A binder for this site had to solve two chemical problems at once. The largely helical surface of Middle expressed protein 1, from an unclassified Caudoviricetes phage, offered aromatic and aliphatic side chains that favor burial, alongside carboxylates that are costly to take out of water without a polar partner.

The target sequence: MLKEEFVFSYEALAKLEDMGIYFAELDVRSYIDLVNFFWACSDDKYTKEQILKAVLGGKIPVTVSEIIDNYVNDSSKK

The starting binder, a nanobody of 113 residues: EVQLVESGGGVVQPGGSLRLSCVASRILSSKSILAWYRQTPGNQRDWLATIANPEYTRYADSVKGRFTVSRDNAKNTVYLQMNSLRPEDTALYYCRDRLKGYWGQGTLVTVSS

Modelled complex:
């Protein structure tokens, strides 16, 4: 898994909304919330099962805060 | 801290229209993601629509085609245009900043015959 494989995009936002998950309410202590957030940001590259295993094993190479900060600070998106 | 203030609620007949406003107390970032919700007594807040910059919009199936979300960055304002209103649209309407988690205080919409 690479950091750049996890991007908050409008497609990620749509996936979260379809699941009823609003990332401002995301509980970083909840494995379910973390799995859903990282899965939504992975552009279908990984299954939720693969994401869960990586979360539990400490193998996710990026934090929720880093993903959101990249979105907020990315002036290149139009 | 950003405060959000909703306005434009009121009493309207079925089939009528209203436009709600959500004004932020500070300049909203071009990356801000705002959403509209509504709540009836005894129920959770239901998501209705989301708007982000650039022109990303999404709608719940229950309001698609009747409600339109729009944004005026110069005024730090997000709008919800509600057309073809029905009695089941009667609710307290909220806006929210999806990145920061801020809520407004709500504006009441009553649709009655």
């Amino acid at each position: 898994m690479l950091k750049e494989e996890f991007v908050f995009s409008y497609e990620a936002l749509a996936k979260l909304e379809d699941m009823g998950i609003y990332f401002a309410e995301l509980d970083v202590r909840s494995y379910i919330d973390l799995v859903n957030f990282f899965w939504a940001c992975s552009d279908d590259k990984y299954t939720k099962e693969q994401i869960l295993k990586a979360v539990l094993g400490g193998k996710i190479p990026v934090t929720v805060s880093e993903i959101i900060d990249n979105y907020v600070n990315d002036s290149s998106k139009k | 801290e950003v405060q959000l203030v909703e306005s434009g609620g009121g009493v309207v007949q079925p089939g009528g229209s209203l436009r709600l406003s959500c004004v932020a107390s500070r300049i909203l970032s071009s990356k801000s993601i705002l959403a509209w919700y509504r709540q009836t007594p005894g129920n959770q807040r239901d998501w209705l629509a989301t708007i982000a910059n650039p022109e990303y919009t999404r709608y719940a199936d229950s309001v698609k085609g009747r409600f339109t979300v729009s944004r005026d960055n110069a005024k730090n304002t997000v709008y919800l245009q509600m057309n073809s209103l029905r009695p089941e649209d009667t609710a307290l309407y909220y806006c929210r900043d999806r990145l920061k988690g801020y809520w407004g205080q709500g504006t009441l919409v009553t649709v009655s015959s």

All structures and binding outcomes here came from prediction, and none was measured in an experiment. Residues are numbered sequentially along each chain, not by an antibody scheme. Each candidate carried replacements in the nanobody and was compared with the parent sequence, the best design up to that point.

The first candidate combined Asp97Asn and Leu99Glu in CDR3. Asp97 had grazed target Ala24, while Leu99 lay against target Tyr71. The variant was predicted to show far weaker binding than the parent sequence, and no reliable pose emerged. Putting a carboxylate where leucine met an aromatic ring was a plausible cause, although the two replacements were not separated.

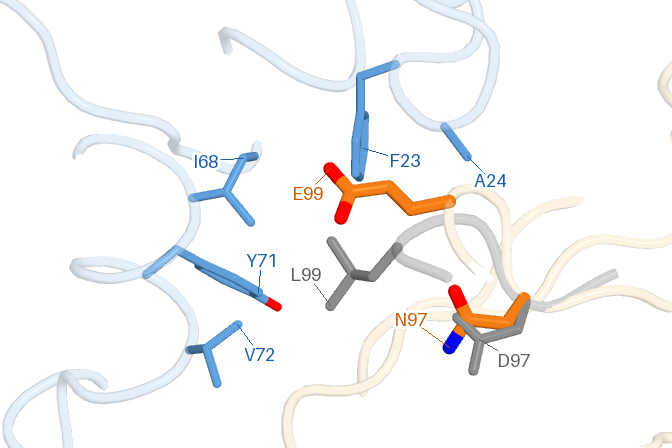
Leu99Glu and Asp97Asn on the parent's pose near target Phe23, Ala24 and Tyr71, with old side chains gray, new ones orange and target residues blue. Dashes in these pictures mark polar contacts in a single prediction; the discussion ignores those that don't recur across predictions.

Ala52Val and Arg58Ala came next, in CDR2. Ala52 had rested on target Tyr10, and Arg58 had touched target Ala14 and formed salt bridges with Glu17 and Asp18. As a result of the pair, predicted affinity fell sharply. The complex could not be modelled with confidence; lost charge pairing, crowding by valine, or both may have been responsible.

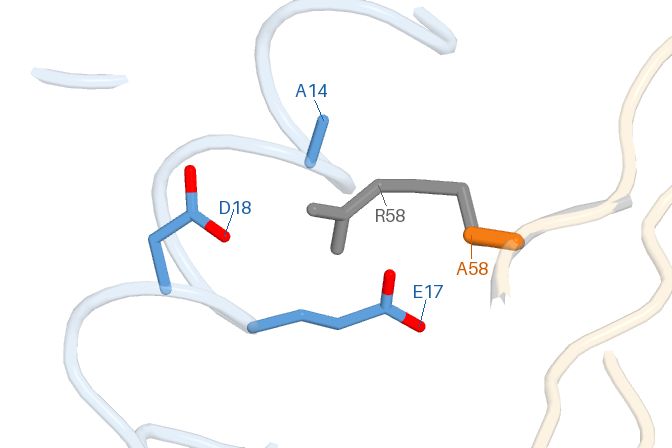
Arg58Ala on the parent's pose, beside target Ala14, Glu17 and Asp18.

Gly101Ser altered a CDR3 residue that only brushed target Ala24. Applied to this nanobody, it yielded a looser binder in the prediction, with an uncertain placement. So faint a contact explained little, but glycine may have allowed a backbone shape that serine disfavors.

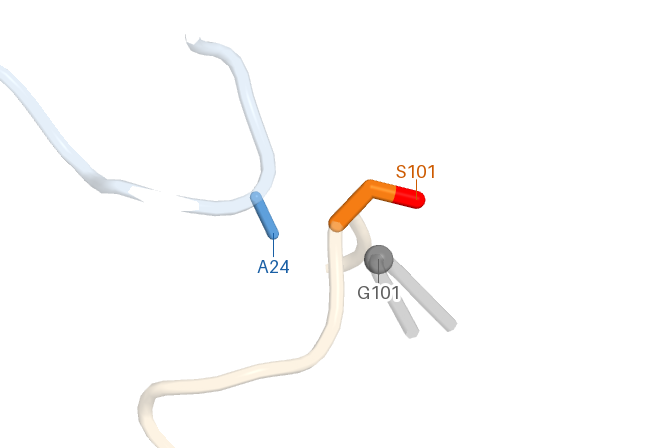
Gly101Ser near target Ala24.

Ala52Gly was then paired with Arg98Val. Ala52 had contacted target Tyr10, while Arg98 in CDR3 had made a salt bridge to target Glu17, leaned on Tyr22 and hydrogen-bonded backbone to backbone with Ala24. When binding was computed, the variant bound far more strongly and became the parent sequence. Val98 settled on target Phe23, and Gly52 hardly reached Tyr10. Nanobody Ile33 gained target Tyr10 and nanobody Tyr56 gained target Ala14, though the binder's Arg58 also lost its bridge to Glu17. Two smaller residues perhaps allowed closer nonpolar packing, but neither could be credited alone.

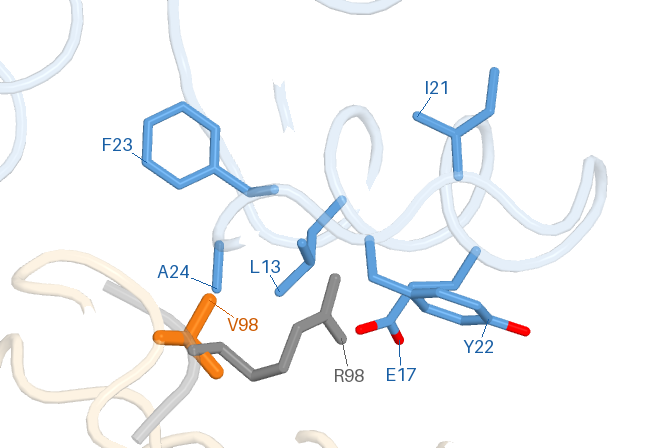
Arg98Val with target Glu17, Tyr22, Phe23 and Ala24.

Glu55Asp shortened a CDR2 side chain that had no lasting contact with the target. With it, predicted binding came out stronger, and the replacement was carried forward. Asp55 likewise stayed clear of the target. Elsewhere, nanobody Lys31 picked up a hydrogen bond to the backbone of target Tyr71 and nanobody Leu99 reached target Ile68, while the binder's Arg58 left target Ala14. Any benefit was presumably indirect.

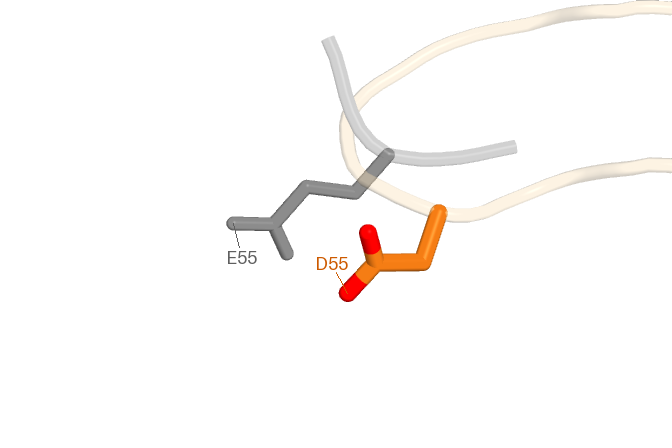
Glu55Asp, with no target residue close enough to draw.

The following candidate carried Ile33Leu and Arg58Tyr. Ile33 in CDR1 had nestled against target Phe8, Tyr10 and Leu13, and Arg58 had paired with target Asp18. These replacements greatly reduced predicted affinity and left no dependable pose. Tyrosine cannot form a salt bridge, and leucine branches differently from isoleucine, so either could have disturbed the fit.

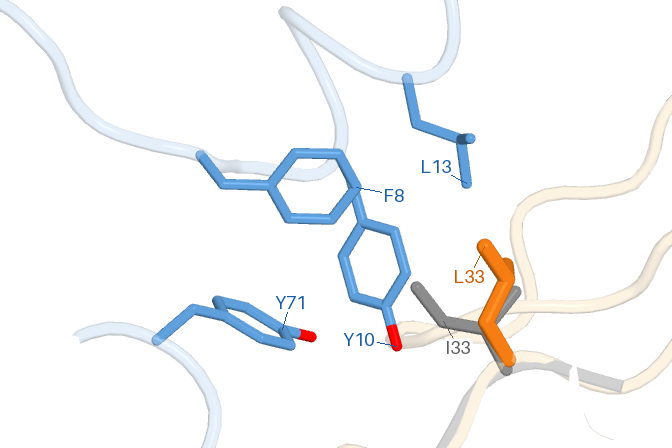
Ile33Leu on the parent's pose, among target Phe8, Tyr10, Leu13 and Tyr71.

Leu99Gly removed a side chain that by now touched target Phe8, Phe23, Ile68 and Tyr71. The variant was expected to show much weaker binding than the parent sequence, and it could not be placed reliably. Glycine probably left this hydrophobic patch unfilled, suggesting that the earlier glutamate had also been a poor stand-in for leucine.

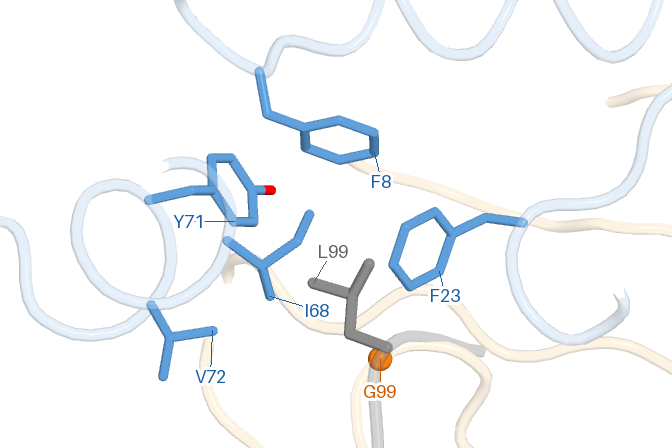
Leu99Gly on the parent's pose, facing target Phe8, Phe23, Ile68 and Tyr71.

Gly52Lys and Val98Ile enlarged two residues, the first just skimming target Tyr10 and the second resting on target Phe23. As a result, computed affinity dropped steeply, with no well-defined complex. Room seemed limited at one or both positions, consistent with the earlier candidate containing Val52.

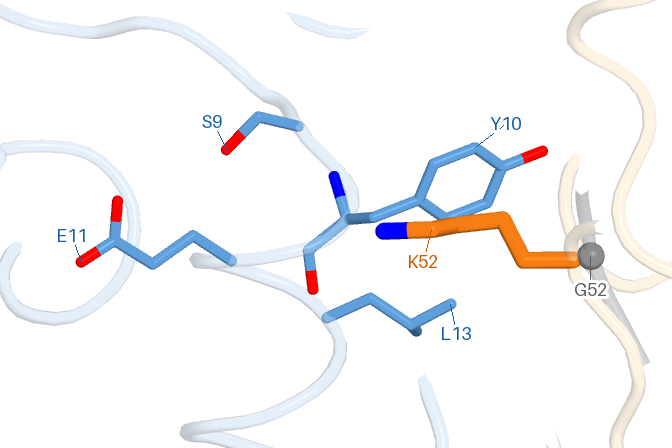
Gly52Lys on the parent's pose, near target Ser9, Tyr10, Glu11 and Leu13.

Ser32Asp and Asn53Lys introduced charges beside target Tyr10, which Ser32 had lightly touched and Asn53 had held through packing and a backbone hydrogen bond. Together they yielded a far looser predicted binder. Both local contacts survived, and a few appeared elsewhere, including a salt bridge from nanobody Arg58 to target Glu17. However, nanobody Thr50 lost Glu17, and the binder's framework residue Tyr37 lost its hydrogen bond to target Glu25. The cost may thus have come from a wider shift in the interface.

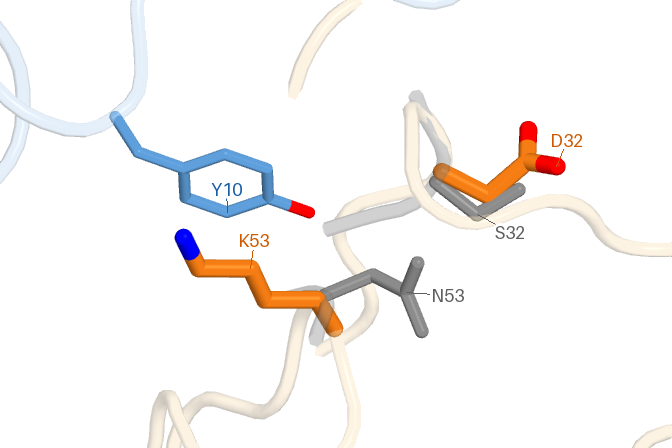
Asn53Lys and Ser32Asp around target Tyr10.

Ser32Thr was tried with Thr50Leu. Ser32 had made only glancing contact with target Tyr10, whereas Thr50 in CDR2 had packed against target Glu17 and hydrogen-bonded to it. When assessed in the model, the variant bound much less strongly and had no convincing pose. Leucine offers a carboxylate no hydrogen bond, a likely liability, though Thr32 may have contributed.

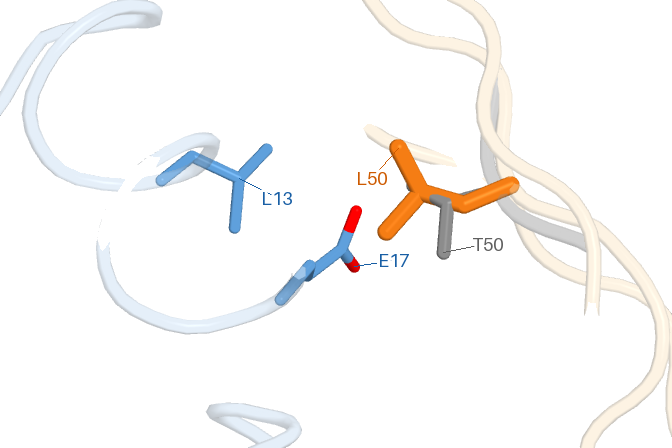
Thr50Leu on the parent's pose, beside target Leu13 and Glu17.

Lys31Val and Arg96Lys followed. Lys31 in CDR1 had hydrogen-bonded to target Tyr71 and the Asp74 backbone while touching Val72 and Lys77, and Arg96 in CDR3 had lain against target Ala24. With both replacements, predicted binding came out far weaker, and the arrangement was unresolved. Valine lacks the amine that can reach backbone carbonyls, and lysine lacks arginine's flat guanidinium; either loss could have mattered.

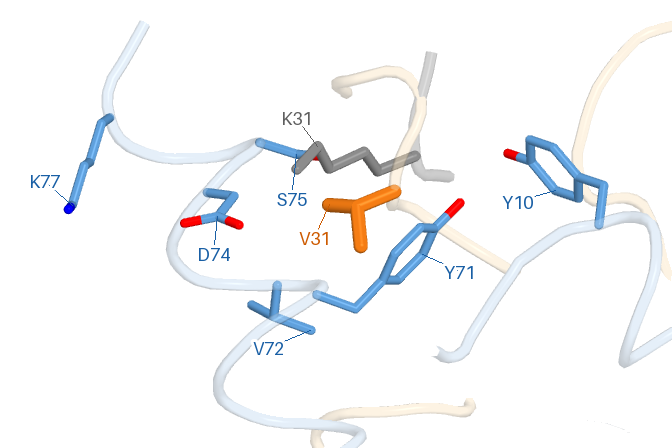
Lys31Val near target Tyr71, Val72, Asp74 and Lys77.

Lys100Ser changed a CDR3 residue with no persistent target contact. The replacement enhanced predicted affinity and joined the parent sequence. Ser100 made no steady contact either, so the contacts did not explain the gain.

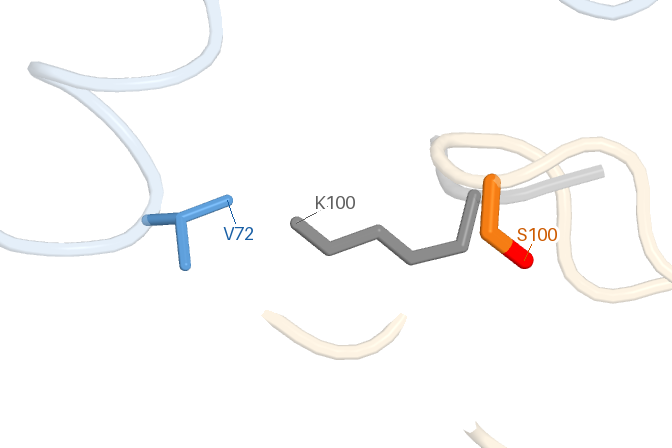
Lys100Ser near target Val72.

Another candidate combined Lys31Tyr and Arg96Val. Lys31 had packed on target Tyr71 and bonded to the backbones of Tyr71 and Asp74, while Arg96 had touched target Ala24 and bonded to its backbone. The variant was predicted to show far weaker binding. Tyr31 lay on target Tyr71 and Val72, and Val96 on Ala24, but neither kept the hydrogen bonds. Nanobody Ser30 and Ser32 also lost their bonds to target Tyr10, as did nanobody Tyr37 to target Glu25. Scattered new contacts apparently could not compensate.

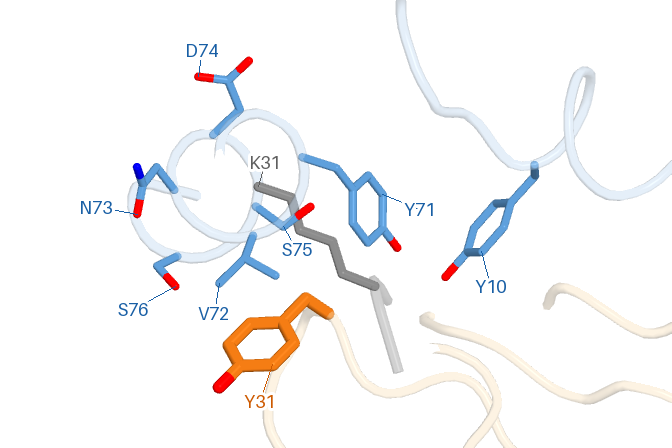
Lys31Tyr with target Tyr10, Tyr71, Val72 and Asp74.

Arg96Tyr, on its own, replaced the arginine that packed on target Ala24 and bonded to its backbone. As a result, modelled affinity decreased greatly. Tyr96 still touched Ala24, now joined by nanobody Tyr37 and Trp103, but the hydrogen bond was gone and Tyr37 had left target Glu25. Along with the lysine and valine variants, this suggested that arginine's reach and hydrogen-bonding geometry mattered here.

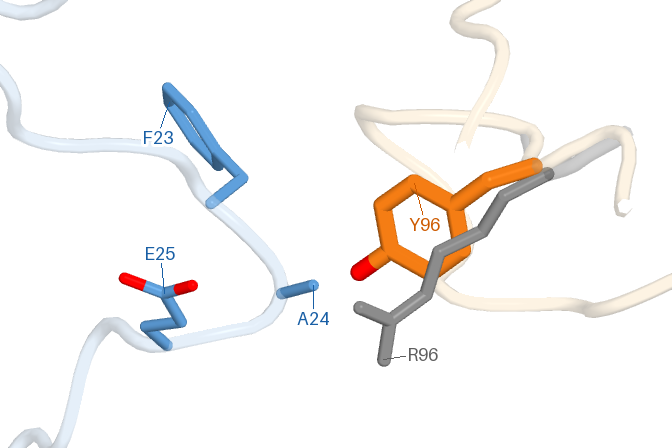
Arg96Tyr beside target Phe23, Ala24 and Glu25.

Asn53Phe and Tyr56Phe both lay in CDR2. Asn53 had packed and bonded against target Tyr10; Tyr56 had spanned target Tyr10, Leu13, Ala14 and Glu17, hydrogen-bonding to Glu17 and the Ala14 backbone. The pair yielded a much looser binder by prediction. Phe53 kept only its backbone bond, and Phe56 retained the nonpolar neighbors but lost Glu17 and both hydrogen bonds. Nanobody Tyr37 again released target Glu25. The missing hydroxyl was a reasonable suspect, though not isolated.

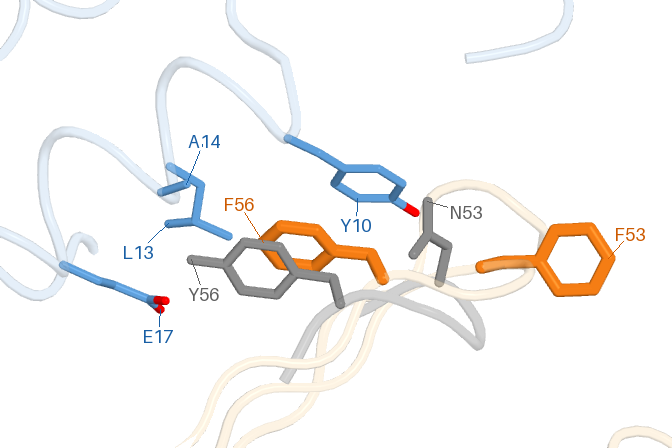
Tyr56Phe and Asn53Phe with target Tyr10, Leu13, Ala14 and Glu17.

Ile33Met changed the residue seated on target Phe8, Tyr10 and Leu13. Assessed computationally, the variant bound less strongly than the parent sequence. Met33 kept all those partners and added target Tyr71, so extra contact did not ensure improvement. Isoleucine's rigid, beta-branched shape may have fitted better than either methionine or the earlier leucine.

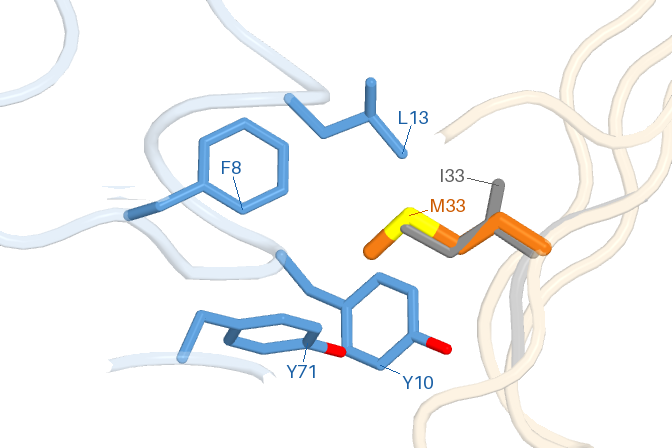
Ile33Met among target Phe8, Tyr10, Leu13 and Tyr71.

Thr50Tyr put an aromatic ring where threonine had touched and hydrogen-bonded to target Glu17. With it, predicted binding came out much weaker, and no trustworthy pose was found. Tyrosine retains a hydroxyl, so this result and the leucine variant pointed to a need for small size.

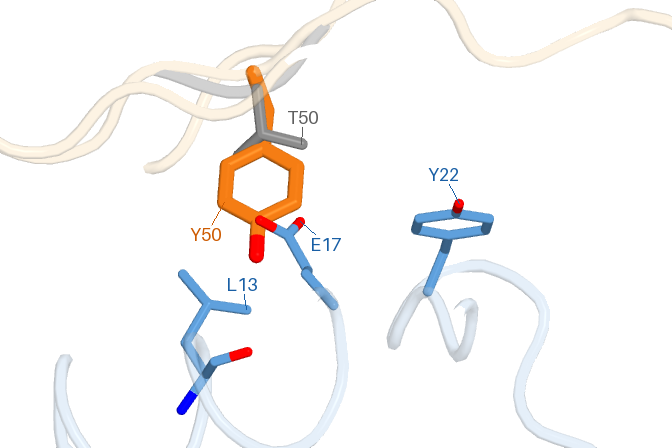
Thr50Tyr on the parent's pose, near target Leu13, Glu17 and Tyr22.

Tyr56Leu exchanged the side chain that covered target Tyr10, Leu13, Ala14 and Glu17 and bonded to the latter two. The replacement markedly reduced predicted affinity. Leu56 reached only Tyr10. Nanobody Arg58 took up target Ala14 and a salt bridge to Glu17, but the binder's Ser30, Ser32 and Tyr37 lost hydrogen bonds. Taken with the phenylalanine variant, this implied that both ring and hydroxyl were useful.

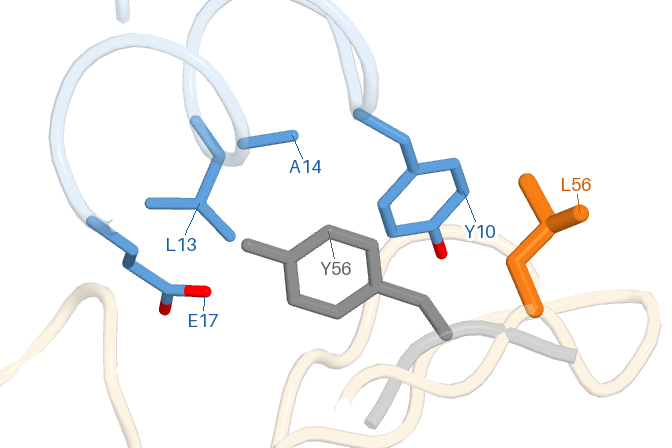
Tyr56Leu beside target Tyr10, Leu13, Ala14 and Glu17.

The best design overall carried Ala52Gly, Glu55Asp, Arg98Val and Lys100Ser. It had a confidently modelled interface and was predicted to bind far more strongly than the starting nanobody.

Its sequence: EVQLVESGGGVVQPGGSLRLSCVASRILSSKSILAWYRQTPGNQRDWLATIGNPDYTRYADSVKGRFTVSRDNAKNTVYLQMNSLRPEDTALYYCRDVLSGYWGQGTLVTVSS

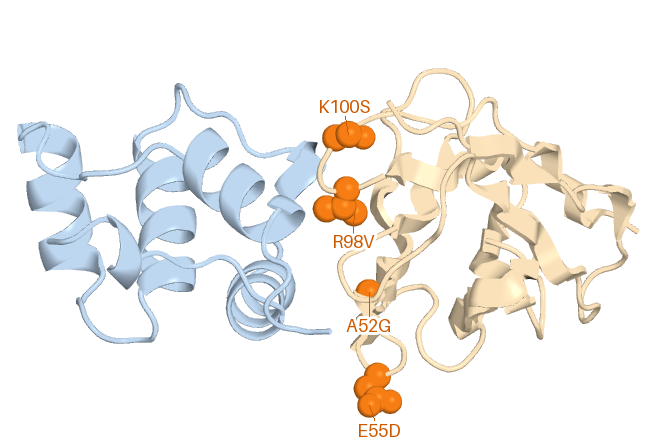
The final complex, with the target pale blue, the binder pale orange and side chains that differ from the start as orange spheres.

For this target, the predictions favored a closely fitted hydrophobic core: nanobody Ile33 on target Phe8, Tyr10 and Leu13, nanobody Leu99 on target Phe8, Phe23, Ile68 and Tyr71, and a compact Val98 on target Phe23, accompanied by glycine at binder position 52.

Around that core, they favored precise polar partners. Target Glu17 took hydrogen bonds from the binder's small Thr50 and aromatic Tyr56, and target Asp18 paired with nanobody Arg58. The binder's long, basic Lys31 and Arg96 reached the target backbone, at Tyr71 and Asp74 and at Ala24 respectively. Nanobody Tyr37 was never replaced, but every loss of its bond to target Glu25 accompanied much weaker predicted binding.

The predictions disfavored bulk at binder position 50 and probably 52, stripping or charging position 99, and trading hydrogen bonds for packing alone. They also favored the shorter Asp55 and Ser100, outside the contact surface, for reasons the contacts left unclear.